# Side-chain chemistry at a minibinder interface with an SDR oxidoreductase

A site that mixes hydrocarbon with charge poses a chemical problem: a binder must cover the nonpolar patches without stranding polar groups that would otherwise be solvated. Here a 67-residue minibinder meets such a site on an SDR family oxidoreductase from Mesoaciditogaceae. All structures and outcomes are computed predictions, and none comes from an experiment.

Target sequence: MKFKDKVVLITGAASGIGLATAKKFIEAGAVVAACDVNEDKLDEAKKSFGLKYKTYKMDVTEVDSVKAVVDEIVKELGRIDVLVNDAGAVKDKGLLENSDEDFDFTVDVNLKGTYNVTKAVMKYMVNQNAGNVVNVSSIVGVYGSVKQSAYSSAKAGVNILAKVWAKEFARYGIRVNSIAPGYVRTPLIANLSKEKIDEIKSRTALGRLAEPLEIANVILFLASDEASYITGQIIGVDGGMVM

Starting binder: GSADDNIDAFVLFQDIVDEGKVAESKDDAIPAVSKRGRRYKYYVDGDALVIIDLDDPDNDTYSFPLI

Computed backbone of the complex, before any changes:
């Protein structure tokens, strides 16, 4: 199996892209250290995915807790071969309506949280002389979007951190990349009105929404030996969406 | 909103996305109660899910991007 005996740490693993990615890694032979703030959803996923889905409560903004949880994962699983930074949370409004606290929260989770987790994991990857990091950004981190000053800037920051870390850690055989998804077919989006779905499709060159699996497939590819010459890249996974 | 309120709203957002019940206007906003027992209502506006905290005196409002 492509990831047999690999240990994959995923933040935001309880839902969305993170959950789909955990499923794909487990099917490919990995053990997933599934990290999220949502303990109930972690427990639900564990019932479905079984013993290869190891659950850890993690708030990426809590530096000391992140360090402790990462150390616990290495103690229990021996190593970390892949890090997927998918945790994110948002409280964002138009520039003039946004509070300083809401801006700080959004930046703390998406940007600082990615930094916190990666710093804690990277010390182990350096000691291993091996590792792969994939940051999950967004198309809005490339193009920006109205009413998203905090979210867009945080995701742009996540993109550039992939380039910084790729350069800094290449000498240890560690690759770091970022992906920028567009719209992904979640149950909520699937149940939107035909008018709204048609509007989304009209902005997308492929004329359809991505399935969560299609995003996960790119993450697995970037984490695999098949991507051995790909590092420091920001890769759109957006069906050619126009922003 | 406190930090705990922000996490509560985010956890609710994850549940809403997974359940898939949708309203596309404020007038049709769907009531929801978080696992902490806080009352909210929500609807989709453009590329975001809007969640309004009904237990906050100022009706603090979240806008979670769907993109």
């Amino acid at each position: 199996m492509k990831f047999k005996d690999k240990v994959v740490l995923i933040t935001g693993a309880a839902s969305g892209i993170g959950l789909a990615t955990a499923k794909k890694f487990i099917e490919a032979g990995a053990v997933v250290a599934a990290c999220d703030v949502n303990e109930d959803k972690l427990d639900e996923a564990k019932k479905s995915f079984g013993l290869k889905y190891k659950t850890y409560k993690m708030d990426v903004t809590e530096v000391d807790s992140v360090k402790a949880v990462v150390d616990e994962i290495v103690k229990e699983l021996g190593r970390i071969d892949v890090l997927v930074n998918d945790a994110g949370a948002v409280k964002d409004k138009g520039l003039l309506e946004n509070s300083d606290e809401d801006f700080d929260f959004t930046v703390d989770v998406n940007l600082k949280g990615t930094y916190n987790v990666t710093k804690a994991v990277m010390k182990y990857m350096v000691n291993q002389n091996a590792g792969n990091v994939v940051n999950v950004s967004s198309i809005v981190g490339v193009y920006g979007s109205v009413k998203q000053s905090a979210y867009s800037s945080a995701k742009a920051g996540v993109n550039i951190l992939a380039k910084v870390w790729a350069k800094e850690f290449a000498r240890y055989g560690i690759r770091v990349n970022s992906i920028a998804p567009g719209y992904v077919r979640t149950p909520l989006i699937a149940n939107l009105s035909k008018e709204k779905i048609d509007e989304i499709k009209s902005r997308t060159a492929l004329g359809r929404l991505a399935e969560p699996l299609e995003i996960a497939n790119v993450i697995l590819f970037l984490a695999s030996d098949e991507a051995s010459y790909i590092t420091g890249q920001i890769i759109g996974v957006d069906g050619g969406m126009v922003m | 909103g406190s930090a705990d309120d922000n996490i509560d709203a985010f956890v609710l957002f994850q549940d809403i996305v997974d359940e898939g019940k949708v309203a596309e206007s404020k007038d049709d906003a769907i009531p929801a109660v978080s696992k902490r027992g806080r009352r909210y209502k929500y609807y989709v506006d453009g590329d975001a899910l809007v969640i309004i905290d009904l237990d906050d005196p100022d009706n603090d409002t979240y806008s979670f991007p769907l993109i």

The binder presents its first helix, several loops and strands, and its C-terminus to the target. Each round applies changes to the baseline, the best design so far. Because changes arrive together, their individual effects can only be inferred.

## Round 1: G1S, T61S, L66F

With G1S, T61S and L66F, predicted binding is improved. Near the binder's C-terminus, L66 packs only against target L188, whereas F66 also reaches Y183 and I189, plausibly burying more nonpolar surface. The new S1 hydrogen-bonds to target K91, and S61 keeps the backbone hydrogen bond to target K93. All three changes enter the baseline.

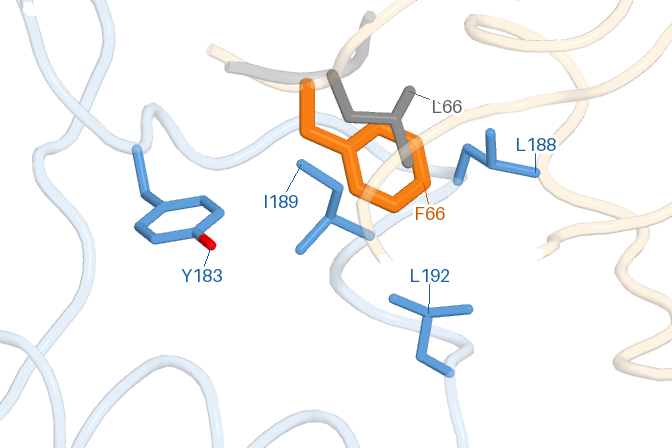
L66F beside target Y183, L188, I189 and L192, with the old side chain gray, the new one orange and target residues blue. Dashes in these pictures mark polar contacts in a single prediction; only those that persist from model to model count as bonds in the text.

## Round 2: V22I, G46A, L49Y

The calculation strongly disfavors V22I, G46A and L49Y. In the baseline, binder V22 and L49 both rest on target L188, and the backbone of loop residue G46 bonds to target K196. Every replacement is larger, so crowding is possible, but the variant has no reliable placement to inspect.

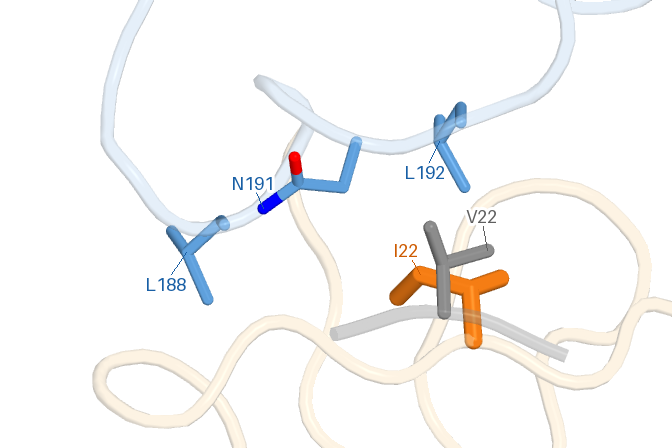
V22I with target L188, N191 and L192.

## Round 3: I7L, V17N, G20E

I7L, V17N and G20E give a poorer predicted binder. In the helix, L7 gains packing on target V37. N17 hydrogen-bonds to target T186 but gives up valine's packing and backbone bond with L188, while E20 loses glycine's backbone bond to target N191. These losses along one target segment probably outweigh the gains.

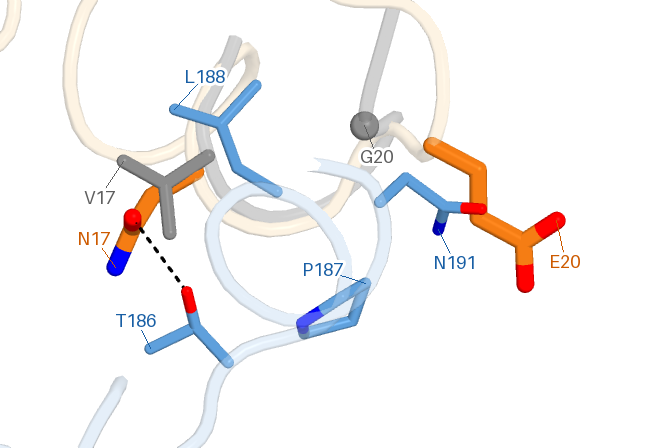
V17N and G20E near target T186, P187, L188 and N191.

## Round 4: Q14N, V17I, S61D

After Q14N, V17I and S61D, predicted binding is sharply reduced. The shorter amide at helix position 14 still bonds to target S15 but no longer engages target N38 or K41. I17 and D61 preserve their predecessors' contacts, although binder F66 leaves target L188. Glutamine's reach may matter here.

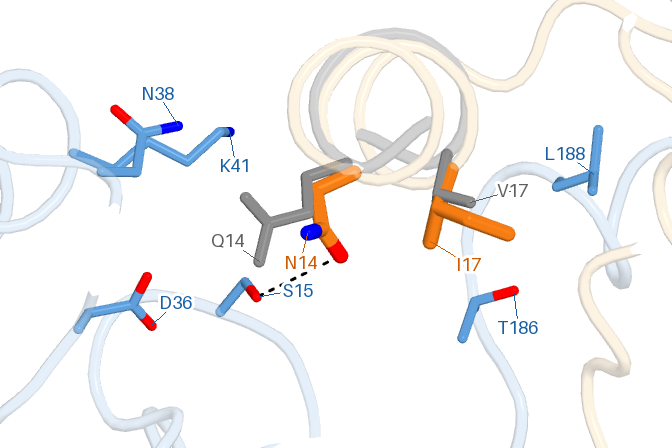
V17I and Q14N with target S15, N38, K41, T186 and L188.

## Round 5: F10Y, D18Q, S63H

F10Y, D18Q and S63H leave predicted binding essentially unchanged. Y10 packs on target V37 and A89 as phenylalanine does. Q18 forfeits the salt bridge to target K41, while H63 adds packing on target D92 and K93. The effects may be small or may cancel, and the baseline stands.

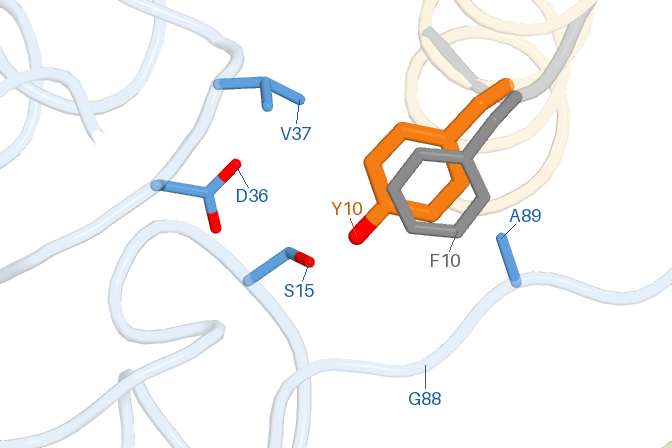
F10Y beside target V37, G88 and A89.

## Round 6: F10L, D18N, I67A

The variant carrying F10L, D18N and I67A is disfavored by the calculation. The terminal A67 keeps its backbone bond to target S138, but its methyl group misses V140, G182 and M243, which isoleucine covers. An underfilled pocket is a plausible cost. L10 also loses target V37, and N18 loses the bridge to target K41.

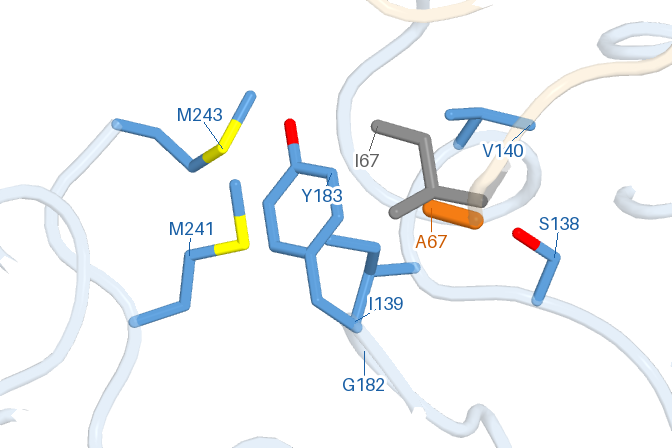
I67A among target S138, I139, V140, G182, Y183 and M243.

## Round 7: S1G, V17M, S61T

Combining S1G, V17M and S61T reduces predicted binding. Two changes restore starting residues: G1 drops the hydrogen bond to target K91, though binder N6 forms one, and T61 keeps its backbone bond. M17 extends to target I189, but binder L49 loses target L188, suggesting that the longer chain disturbs neighboring packing.

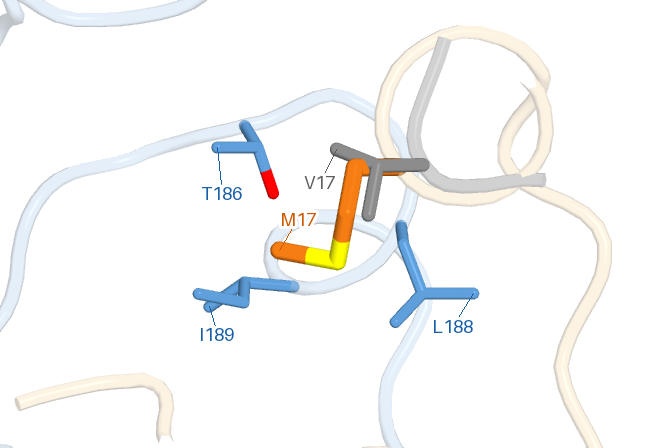
V17M against target T186, L188 and I189.

## Round 8: N6D, I16L, I67F

N6D, I16L and I67F make a poorer predicted binder. D6 adds a salt bridge to target K91, F67 adds target M241 to isoleucine's partners, and position 16 remains peripheral. Binder V17, however, stops packing on target L188. An aromatic terminus may fit only by shifting the binder.

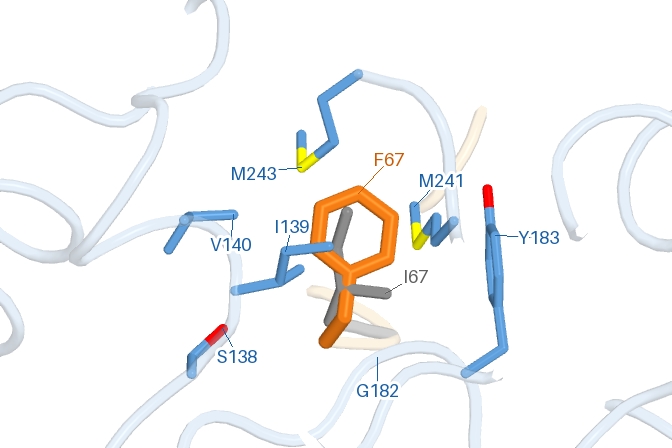
I67F among target I139, V140, Y183, M241 and M243.

## Round 9: L49K, D60T, Y62E

With L49K, D60T and Y62E, predicted binding falls steeply, and the model finds no dependable arrangement. The changes put a charge where leucine meets target L188, remove the carboxylate that pairs with target K91 and K93, and replace the ring lying against K91. Any of these could be costly.

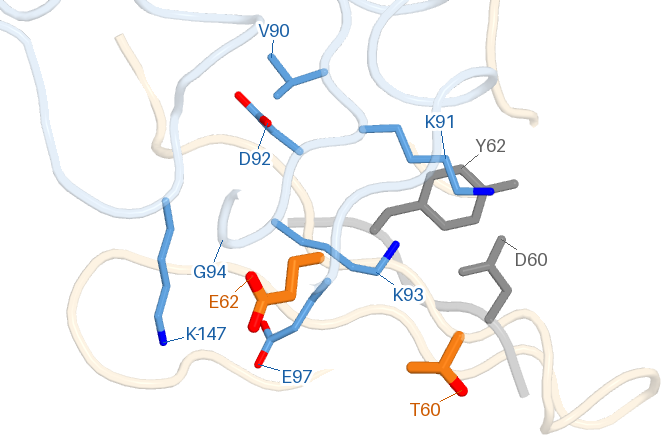
D60T and Y62E, overlaid on the baseline pose, near target V90, K91, D92 and K93.

## Round 10: F10I, D15A, Y62W

The calculation favors F10I, D15A and Y62W. On the binder's last strand, W62 keeps tyrosine's packing on target K91 and also reaches F105, a plausible benefit of the larger indole. I10 retains target A89 but not V37, and A15 abandons a salt bridge to target K41. Hydrogen bonds from binder S1 to target K91 and binder Q14 to target S15 also disappear. Despite these losses, the variant becomes the baseline.

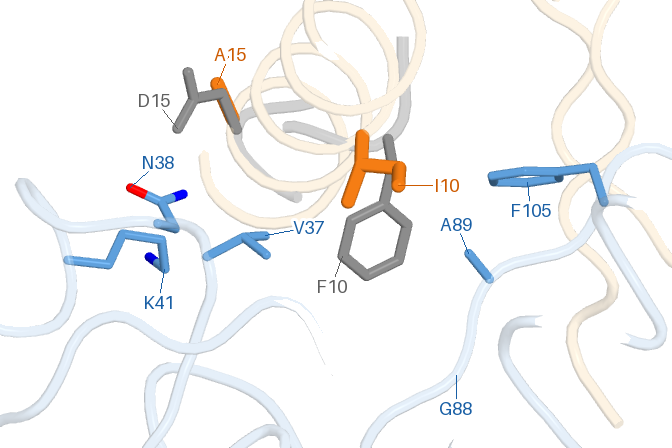
F10I and D15A with target V37, N38, K41, A89 and F105.

## Round 11: E24Q, L49I, D60E

E24Q, L49I and D60E, all chemically conservative, yield a much poorer predicted binder. Q24 loses glutamate's hydrogen bonds to target S193 and its packing on L192. E60 bridges target K91 but no longer K93. I49 still meets target L188, yet binder V17 loses that packing and W62 leaves target F105. Exact charge and length appear to matter.

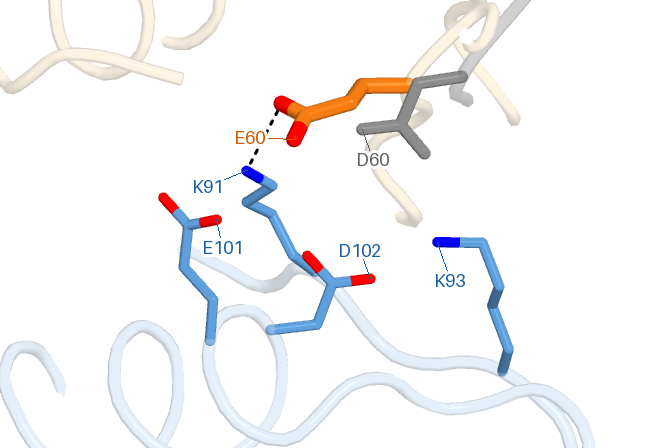
D60E near target K91, K93, E101 and D102.

## Round 12: V17I, E24L, S61T

For V17I, E24L and S61T, predicted binding is reduced. I17 keeps valine's contacts, and T61 adds packing on target K93. The clearest loss is at loop position 24, where leucine cannot hydrogen-bond to target S193 and only grazes it and L192.

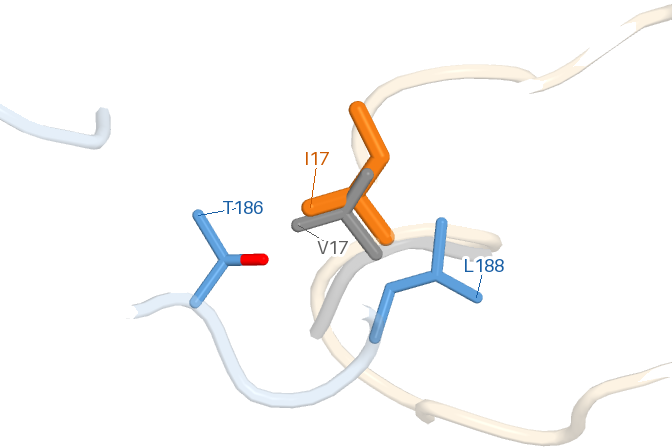
V17I against target T186 and L188.

## Round 13: I7M, V11A, S63D

I7M, V11A and S63D are heavily disfavored by the calculation. M7 adds target F105 to its contact with V37, while the small A11 withdraws from target N38. D63 gains a backbone bond to target D92 but may bring like charges together. The contacts alone do not explain so large a drop.

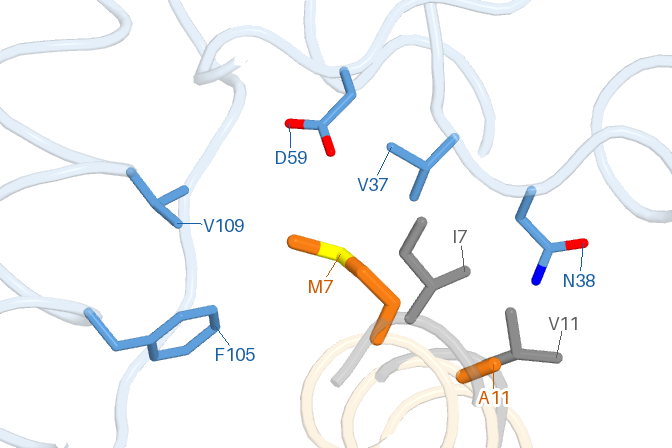
I7M and V11A with target V37, N38 and F105.

## Round 14: V17T, K35E, V44I

V17T, K35E and V44I greatly reduce predicted binding, leaving the binder's position uncertain. Judging from the baseline, T17 would put a hydroxyl by target L188, E35 would turn the salt bridge with target D40 into repulsion, and I44 would add bulk against target L192.

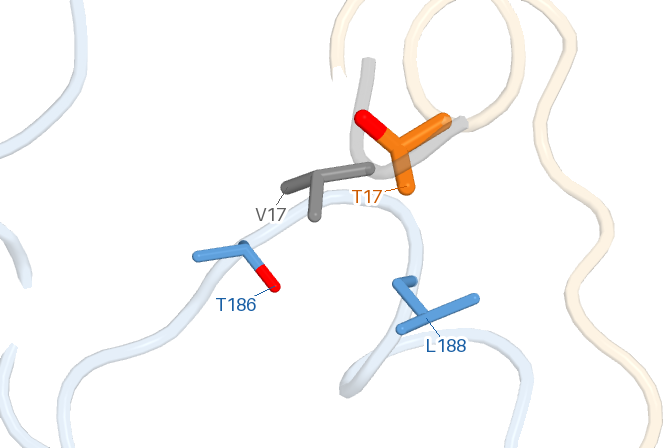
V17T, overlaid on the baseline pose, beside target T186 and L188.

## Round 15: N6I, E24W, I67L

N6I, E24W and I67L produce a far poorer predicted binder. I6 still packs on target F105, and L67 adds target M241 to the terminal contacts. W24 covers target L192 and S193 without glutamate's hydrogen bonds, and binder V22 loses target L188. As in rounds 11 and 12, the missing bonds to S193 are a likely contributor.

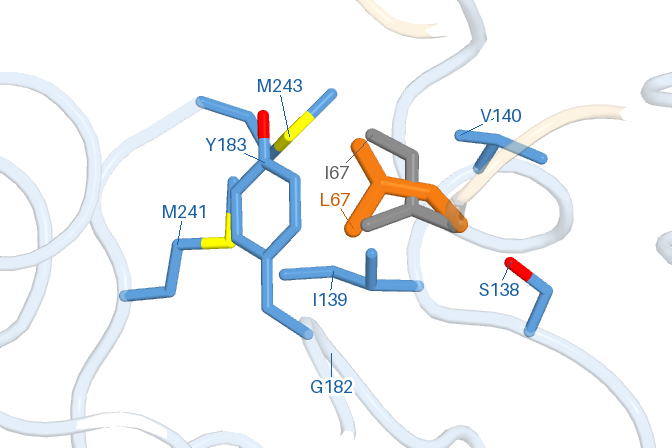
I67L among target I139, V140, Y183, M241 and M243.

## Round 16: I7F, I10L, G46S

With I7F, I10L and G46S, predicted binding is reduced. F7 keeps target V37 and S46 keeps the backbone bond to target K196, but L10 pulls away from target A89. Binder V11, V17 and W62 lose packing on target N38, L188 and F105 respectively, although binder V44 gains L188. The helix may be seated less well.

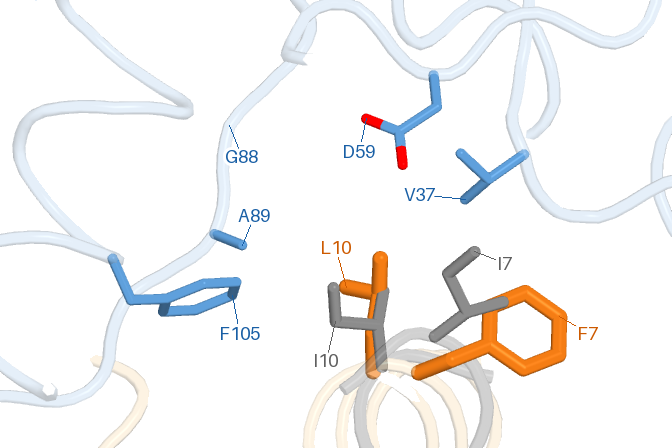
I10L and I7F near target V37, G88, A89 and F105.

## What the target asks of a binder

The best design is the round 10 baseline, carrying G1S, F10I, D15A, T61S, Y62W and L66F. It is a far better predicted binder than the start, and its interface is modelled with confidence.

Final binder: SSADDNIDAIVLFQAIVDEGKVAESKDDAIPAVSKRGRRYKYYVDGDALVIIDLDDPDNDSWSFPFI

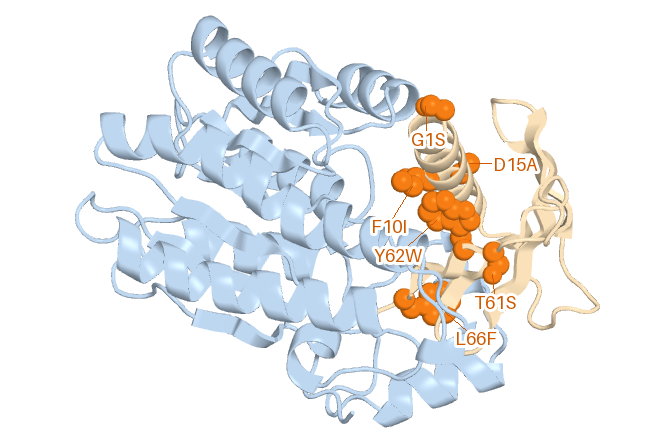
The final complex, with the target pale blue, the binder pale orange and side chains that differ from the start as orange spheres.

The predictions favor close nonpolar packing around target L188 and L192, supplied by binder V17, V22, V44, L49 and F66. They also favor a large aromatic at position 62, spanning target K91 and F105, and isoleucine at the C-terminus, against target I139, V140 and Y183. On the helix, I7, I10 and V11 cover target V37, A89 and N38, while Q14 supplies a long amide for N38.

The favored polar contacts are specific: binder E24 with target S193, D60 with target K91 and K93, and K35 with target D40. Binder D47 pairs with target K196 and R203 but is never varied. The salt bridges to target K41 seem more expendable.

The calculations argue against replacing binder V17, E24, L49, I67 or the loop glycines G20 and G46, since every variant that does so is disfavored, although always alongside other changes. Extra bulk that disturbs the packing on target L188 is best avoided, even when it adds a contact elsewhere.